# Design review: an antibody Fv against a DUF4406 protein

## The starting interface

The target was a DUF4406 domain-containing protein. All structures here were modeled, so every effect on binding is a prediction, not a measurement.

Target: MKGTIAYIAGPITGRLETYEQEFAAAAAHLKGLGAVVLNPAMLPIGLKSHQSYMNICLPMLREAEAIVMLPGWQDSKGAQMELDEARRIGMPVWHFIHHPPHGAAPTLEVMHHGQ

Starting design: VH: EVQLVQSGAEVKKPGASVKVSCKASGYNIRDYFMYWVRQAPGQGLEWIGEINTYAGGSNFNEKFKSRATLTVDTSTSTAYLELSSLRSEDTAVYYCARDDLFDYWGQGTLVTVSS VL: DIQMTQSPSSLSASVGDRVTITCKASQNINSGVAWFQQKPGKAPKGLIYSASSLRSGVPSRFSGSGSGTDFTLTISSLQPEDFATYYCQQDYNDPDTFGQGTKVEIK

Predicted starting complex, target first:
Amino acid sequence: MKGTIAYIAGPITGRLETYEQEFAAAAAHLKGLGAVVLNPAMLPIGLKSHQSYMNICLPMLREAEAIVMLPGWQDSKGAQMELDEARRIGMPVWHFIHHPPHGAAPTLEVMHHGQ
Amino acid sequence: EVQLVQSGAEVKKPGASVKVSCKASGYNIRDYFMYWVRQAPGQGLEWIGEINTYAGGSNFNEKFKSRATLTVDTSTSTAYLELSSLRSEDTAVYYCARDDLFDYWGQGTLVTVSS
Amino acid sequence: DIQMTQSPSSLSASVGDRVTITCKASQNINSGVAWFQQKPGKAPKGLIYSASSLRSGVPSRFSGSGSGTDFTLTISSLQPEDFATYYCQQDYNDPDTFGQGTKVEIK
Repeated sequence: MKGTIAYIAGPITGRLETYEQEFAAAAAHLKGLGAVVLNPAMLPIGLKSHQSYMNICLPMLREAEAIVMLPGWQDSKGAQMELDEARRIGMPVWHFIHHPPHGAAPTLEVMHHGQ
Repeated sequence: EVQLVQSGAEVKKPGASVKVSCKASGYNIRDYFMYWVRQAPGQGLEWIGEINTYAGGSNFNEKFKSRATLTVDTSTSTAYLELSSLRSEDTAVYYCARDDLFDYWGQGTLVTVSS
Repeated sequence: DIQMTQSPSSLSASVGDRVTITCKASQNINSGVAWFQQKPGKAPKGLIYSASSLRSGVPSRFSGSGSGTDFTLTISSLQPEDFATYYCQQDYNDPDTFGQGTKVEIK
């Protein structure tokens, strides 16, 4: 990941109490691996529409070199749209895996099509 | 169980306003945007707009922007569509729907505009 | 606005038939298509999201495919409860837009 521009995708809707911490943990891990992190969780919650978020986030994603999918992305419309765009433009896709039992460090694993 | 329950049918004269309610249960209304769609008799579906139910901001189909208002009351878990300056062409069934991958729809509210 | 063009506008079929409905977007929408079923007097019911993902509780005889501009809903073996009107919807770009519908009637 050294020098890689990485975009984080994951659920915000349905997780308003925890999403900032989840995105921040992934961002910190990626920065520790030497990545430049594009973190959409820095956007304010108050935009008027889903389209307003996508109008900012999809161009931001297109400036990245890799997309990193957080746990629960399957239930997020925004994360699925971002993954769909990443696949369309041939961007490498990673899955952020948290191993809370026994204190194992988070891992990044290549995410294959159809996962 | 997620449910969206709408208010009853309305009969209005041209030039009046109507306010349709959509009460959400089975989830926190603040967690998902809500959108509104209408269907004129024998016709297809037409998107009216959506509301960020957390922050209260709305985005509209340009066709309705000058006459439509979307609001939410989180204390009663109820979203509202108000459509002003009604015309006979506004006769339709109006639906609320939760904006996510698991679209849930209200049962519909018939609004009839006639002289 | 993105126009969604459905075909056919109606079809007649028998129980057990394979039914295919198509939807064409006026521009690329990636996989931003949902499919809905609507019976008379009822709200639309979601079947498929993201072009090919089956909603929970929807029978496996329903499937969706396509990306870009051309999309298909398939019912592999039509059942009596499947006689309805079907709509595609794009949710890739505001305003959301719907196809004009396909009415599936009993032969």

Numbering runs sequentially along each chain. Binder residues are marked VH or VL, and unmarked residues are the target's.

The first two VH loops lay against L16 and the I45–H50 stretch. The third VH loop and much of VL met the helical face from D75 to R88, while the third VL loop also reached Q51. Each mutant was built on and compared with the parent sequence, the best design up to that point.

## The target loop around S49

The first mutant combined VH F33->K, VH N52->S, VH S58->T and VL N93->E. The phenylalanine had rested on S49 and H50, VH N52 had hydrogen-bonded to the I45 and L47 backbone, VH S58 had grazed K48, and VL N93 had bonded to Q51. The mutant was predicted to bind far less strongly than the parent sequence. No reliable pose emerged to show why.

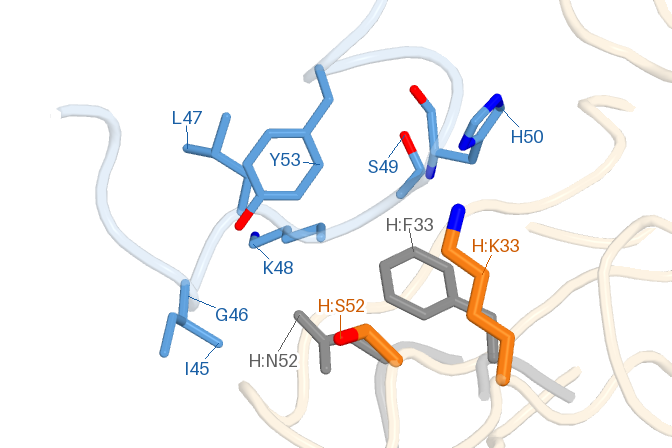
VH F33->K and VH N52->S overlaid on the earlier pose near I45–H50, with old side chains gray, new ones orange and target residues blue. Throughout, dashed lines are the polar contacts of just the one model drawn; the text follows the consensus of the predictions, so the two can differ.

Next came VH F33->L, VH Y54->G, VL Y49->H and VL Y92->R. The VH rings had covered S49, H50, L16 and I45, VL Y49 had met Q80, and VL Y92 had brushed residues including Q51 and M81. Carrying these swaps, the binder was expected to bind far worse. Its placement was uncertain, though losing so much aromatic surface plausibly hurt.

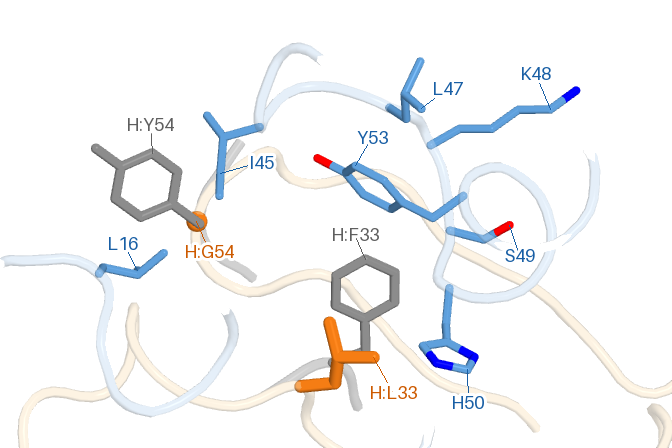
VH F33->L and VH Y54->G beside L16, I45, S49 and H50.

## The center around K77

VH D99->N, VL G32->V and VL D96->Y replaced, respectively, a salt-bridge partner of K77, a glycine grazing D84 and an aspartate without steady contact. Predicted binding improved, and this became the parent sequence. VL V32 packed against M81 and VH D100 engaged H50, while the new asparagine and tyrosine made only light contact. Added packing and less charge to bury may have outweighed the lost bridge.

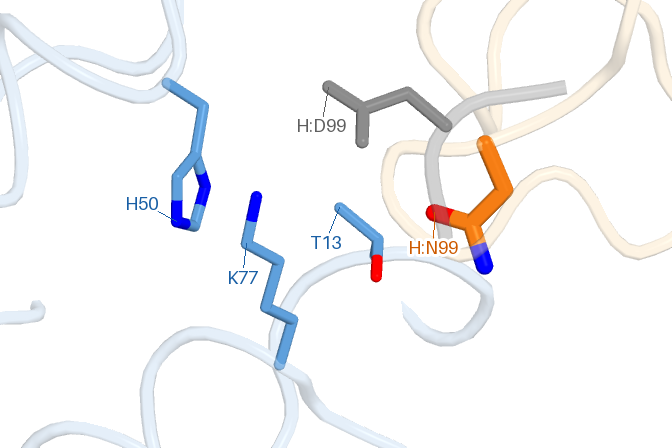
VH D99->N among T13, H50 and K77.

VH L101->W, VL D91->G and VL Y92->H followed. The leucine had leaned on K77, the aspartate had salt-bridged it, and the tyrosine had skimmed Q51 and M81. The modeled complex seemed more tightly bound, and the swaps were kept. VH W101 covered K77 and Q80 and hydrogen-bonded to Q80. VL G91 retained a backbone hydrogen bond to K77, and VH D100 shifted from H50 to the K77 backbone. The lysine apparently did not need its salt bridge.

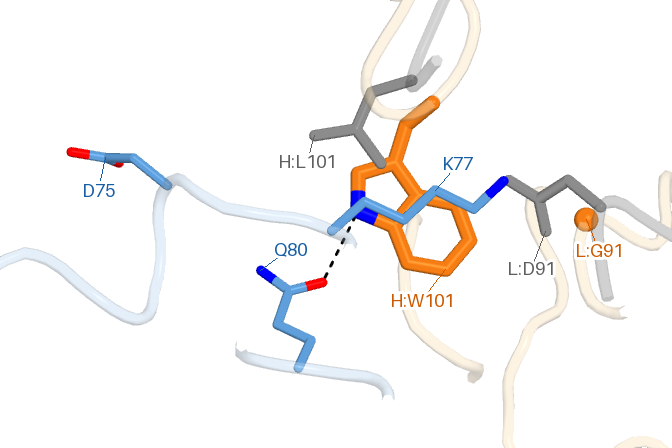
VH L101->W and VL D91->G beside D75, K77 and Q80.

## The flanks at L16, G46 and Q74

Another mutant carried VH D31->R, VH F33->W, VL S50->G and VL S53->R. The aspartate had contacted G14 and L16, and the phenylalanine K48 and S49. VL S50 had grazed Q80, and VL S53 had lacked a steady partner. The swaps left the Fv a stronger predicted binder and were carried forward. VH R31 reached the acidic E17, the larger VH W33 added T13, L16, H50 and Y53, and VL R53 lay against W73 and Q74 while hydrogen-bonding to Q80. Broader coverage probably helped.

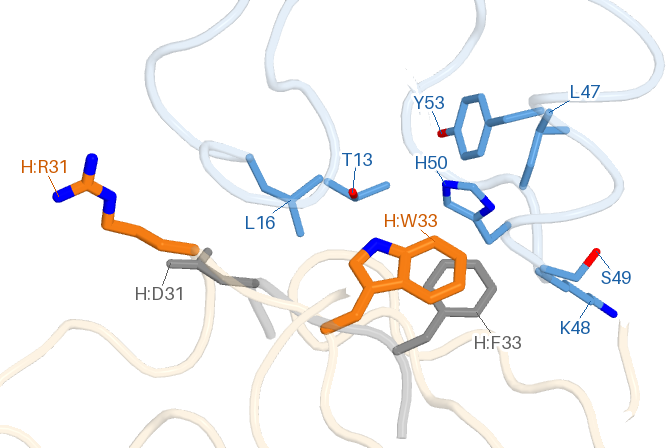
VH F33->W and VH D31->R near T13, L16 and L47–H50.

VH N59->T, VH W101->F and VL R53->K altered a contact with S49, a ring bonded to the Q74 backbone, and the arginine spanning W73, Q74 and Q80. This mutant was computed to bind far less strongly and was dropped. It had no dependable pose, but phenylalanine lacks tryptophan's hydrogen-bond donor, which may have contributed.

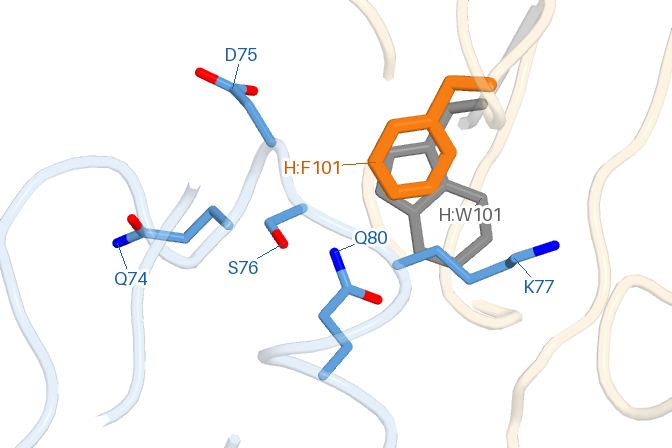
VH W101->F beside Q74–K77 and Q80.

VL R53->K was also combined with VH A55->V and VL Y49->G, where the alanine had grazed I45 and G46 and the tyrosine had rested on Q74. So altered, the binder was predicted to bind worse. The valine met G46, but the glycine lost steady contact and the lysine kept only W73. New bonds from VL R55 to Q74 and D75 apparently did not compensate.

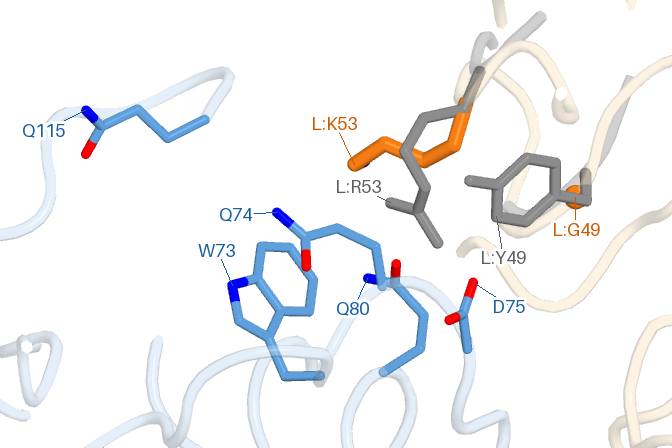
VL R53->K and VL Y49->G near W73, Q74, D75 and Q80.

VL R53->S alone returned the residue spanning W73, Q74 and Q80 to its starting identity. Modeled binding was impaired. Serine made no lasting contact, and across the interface VH R31 lost its backbone bonds to R15 and L16. This single swap supported a contribution from the arginine, probably through its reach.

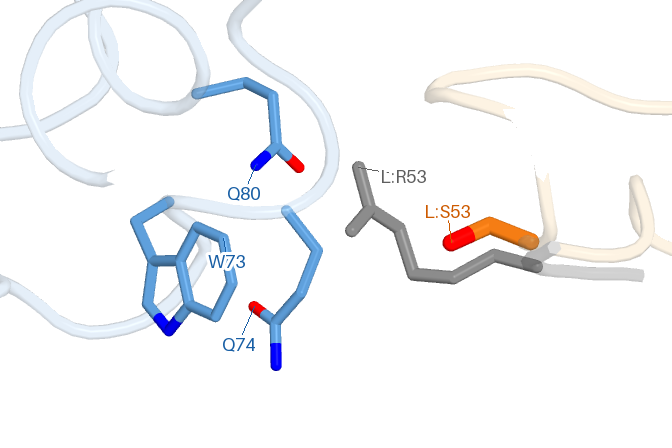
VL R53->S facing W73, Q74 and Q80.

VH G57->W, VL Y49->H and VL R53->G changed a glycine skimming K48, the tyrosine on Q74 and the same arginine. The complex seemed far more loosely bound in the model. The tryptophan engaged G46 and K48 and the histidine bonded to the Q74 backbone, but VL G53 held nothing and VH W33 lost K48. The losses presumably outweighed the gains.

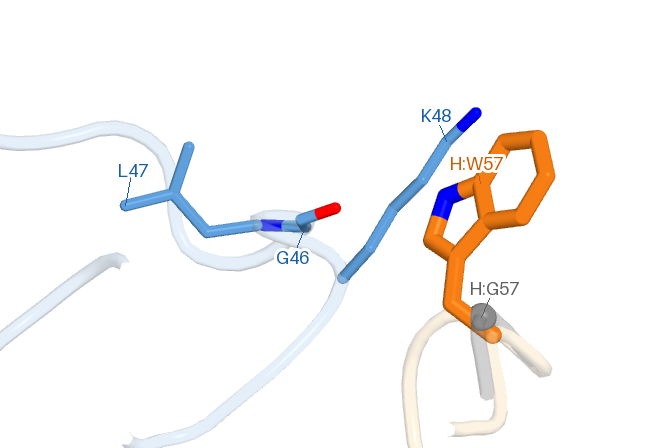
VH G57->W beside G46, L47 and K48.

VL R53->Y put a ring where arginine had touched W73, Q74 and Q80. The swap left a weaker predicted binder, so the parent sequence again stood. Tyrosine kept Q74 and bonded to the Q115 backbone but gave up W73 and Q80, suggesting that bulk could not replace arginine's long, hydrogen-bonding side chain.

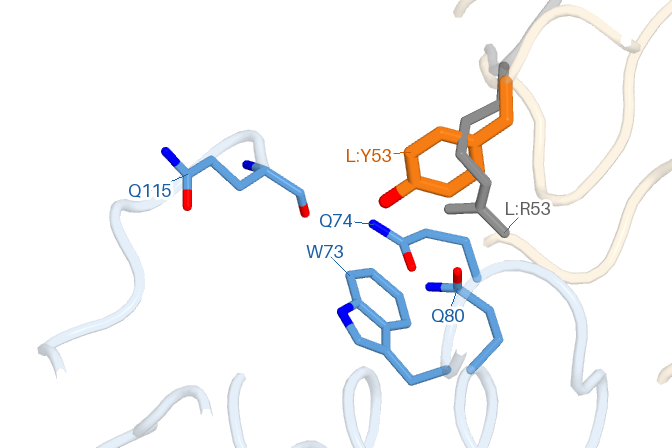
VL R53->Y among W73, Q74, Q80 and Q115.

## The helix around D84

VL N30->G removed a side chain that had rested on D84. The mutant was predicted to bind more strongly and became the parent sequence. Glycine only grazed D84. Farther away, VH contacts were gained at T13, G14 and G46, and some were lost at R15 and E17. The local contacts did not explain the gain, though the Fv may have settled differently.

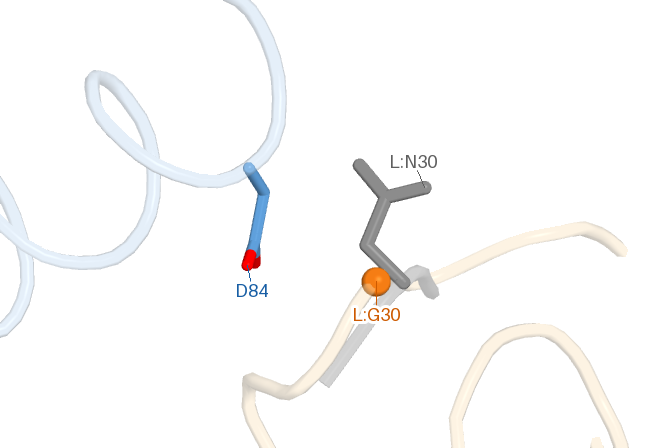
VL N30->G next to D84.

VL S31->Y, VL Y49->D, VL H92->W and VL Y96->W came together. The serine had engaged Q80 and D84 and the histidine M81, while VL Y49 had brushed Q74 and D75, and VL Y96 had skimmed H50, Q51 and K77. With these swaps, the binder was expected to bind far worse. The new rings added packing on D84, H50 and K77, but VL R53 lost its Q80 bond and VH R31 its links to G14 and E17. Crowding, or a new acid near D75, may have been responsible.

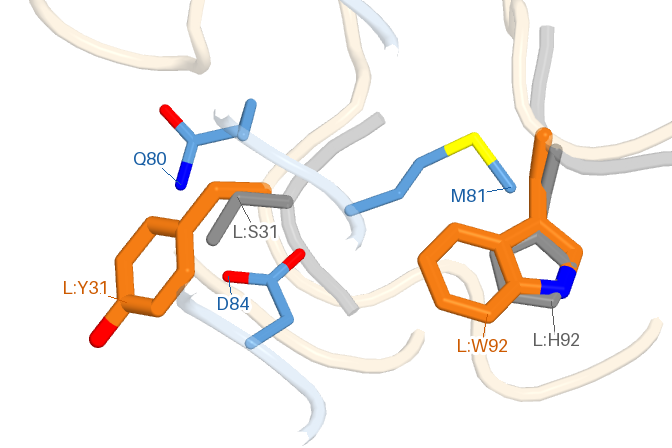
VL S31->Y and VL H92->W against Q80, M81 and D84.

## The I45–H50 stretch and the helical face

VH W33->Y, VH G57->A and VL R53->T replaced the ring over K48–H50, the glycine near K48 and the arginine bonded to Q74 and Q80. Computed binding was severely impaired. Tyrosine bonded to the L47 and S49 backbone and alanine met K48, but threonine scarcely reached Q74, and VH R31 lost its G14 and E17 links. Removing VL R53 likely accounted for part of the decline.

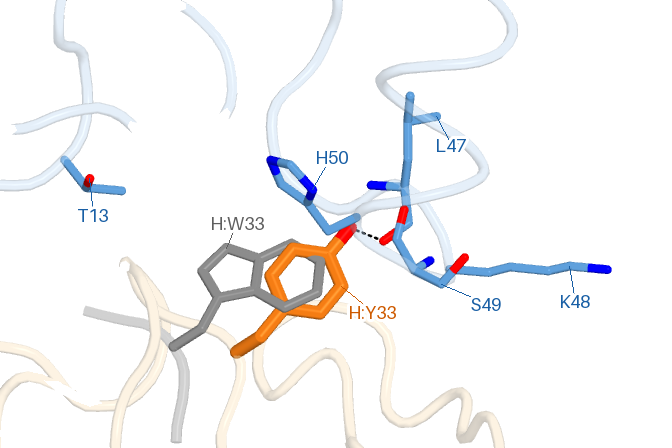
VH W33->Y beside T13 and L47–H50.

VH A55->Y, VL G30->R and VL S31->V enlarged three small residues: the alanine on G46, the glycine near D84 and the serine on Q80 and D84. The predicted complex seemed far more loosely bound. Without a trustworthy pose, a lack of room remained only a guess.

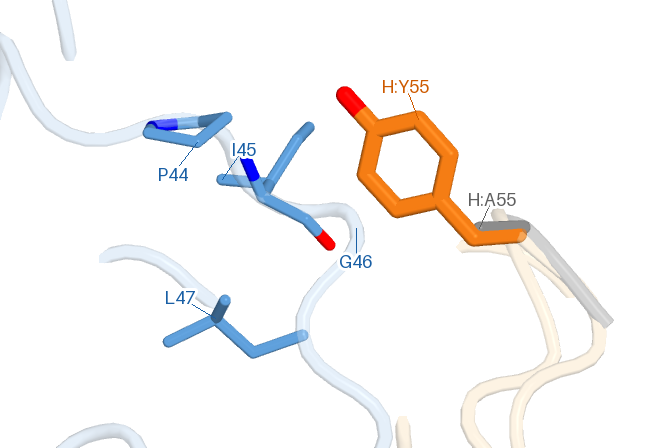
VH A55->Y overlaid on the earlier pose near P44–L47.

The next mutant carried VH E50->H, VH N52->Y, VH Y54->N and VL R53->T. The glutamate had touched S49, the asparagine the I45 and L47 backbone, the tyrosine L16 and I45, and the arginine Q74 and Q80. These swaps left a far weaker binder by prediction. It could not be placed reliably, perhaps because both the loop and the helix had lost partners.

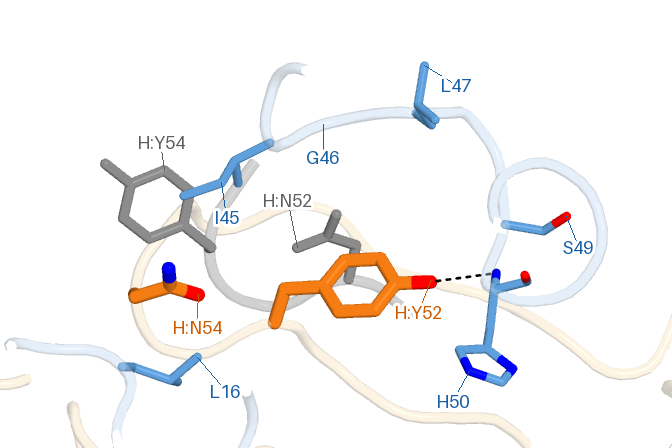
VH N52->Y and VH Y54->N near L16, I45, L47 and S49.

## Around K77 and Q80

VH S58->R, VH D100->T and VL Y96->G changed a serine grazing K48, the aspartate bonded to the K77 backbone, and a tyrosine lightly touching H50, Q51 and K77. The mutant was predicted to bind far less strongly. VH R58 gained a backbone bond with K48, but threonine only rested on K77, glycine made no steady contact, and VH lost packing on T13, K48 and S49. The aspartate's bond and the tyrosine's bulk may have braced the center.

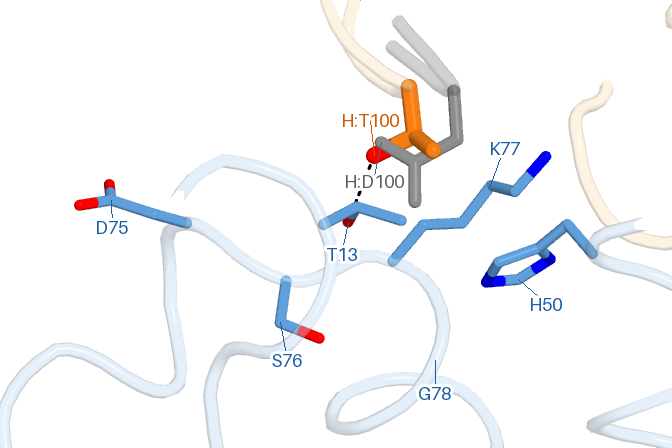
VH D100->T among T13, H50 and D75–G78.

VL G50->N added a side chain where glycine had just reached Q80. Carrying it, the binder was modeled to bind worse, and the parent sequence was retained. Asparagine packed and hydrogen-bonded with Q80, while VL S31 and VL R53 lost their contacts there. It probably competed for a partner that was already well served.

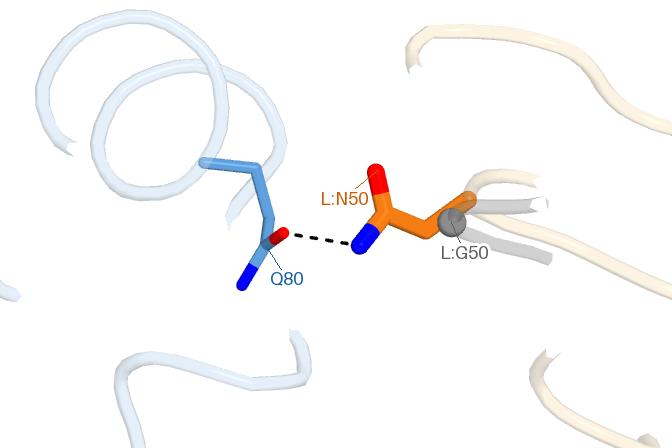
VL G50->N beside Q80.

## The whole interface

The best design was the mutant that introduced VL N30->G, and it was predicted to bind far better than the start. It also carried D31->R, F33->W, D99->N and L101->W in VH, and G32->V, S50->G, S53->R, D91->G, Y92->H and D96->Y in VL.

Final design: VH: EVQLVQSGAEVKKPGASVKVSCKASGYNIRRYWMYWVRQAPGQGLEWIGEINTYAGGSNFNEKFKSRATLTVDTSTSTAYLELSSLRSEDTAVYYCARNDWFDYWGQGTLVTVSS VL: DIQMTQSPSSLSASVGDRVTITCKASQNIGSVVAWFQQKPGKAPKGLIYGASRLRSGVPSRFSGSGSGTDFTLTISSLQPEDFATYYCQQGHNDPYTFGQGTKVEIK

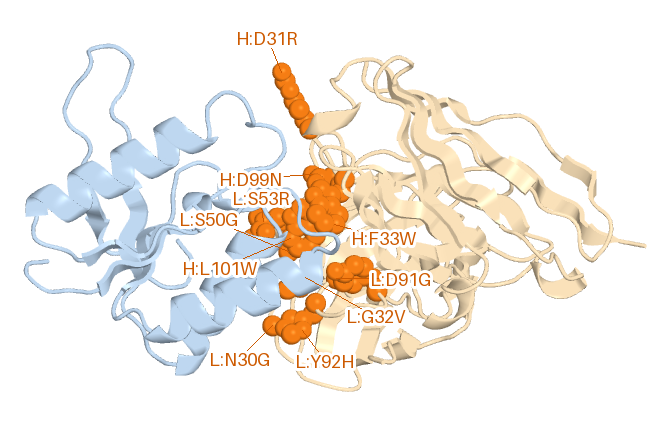
The final complex, with the target pale blue, the binder pale orange and side chains that differ from the start as orange spheres.

On the target's loops, the predictions favored aromatic cover and backbone hydrogen bonds: VH W33 over K48–H50, VH Y54 on L16 and I45, and VH N52 bonded to I45 and L47, with basic VH R31 paired to E17. On the helical face, they favored a large ring at VH W101, a compact hydrophobe at VL V32, an aspartate at VH D100 to bond the K77 backbone, and arginine at VL R53 to reach Q74 and Q80. Polar VL N93 and VL D94 held Q51.

Only the preferences for VL R53, VL G30 and VL G50 were isolated by single swaps, and the rest were inferred from contacts and grouped changes. The predictions argued against replacing VL R53, crowding Q80 or enlarging several VL side chains at once. New contacts were often a poor trade when they displaced established ones.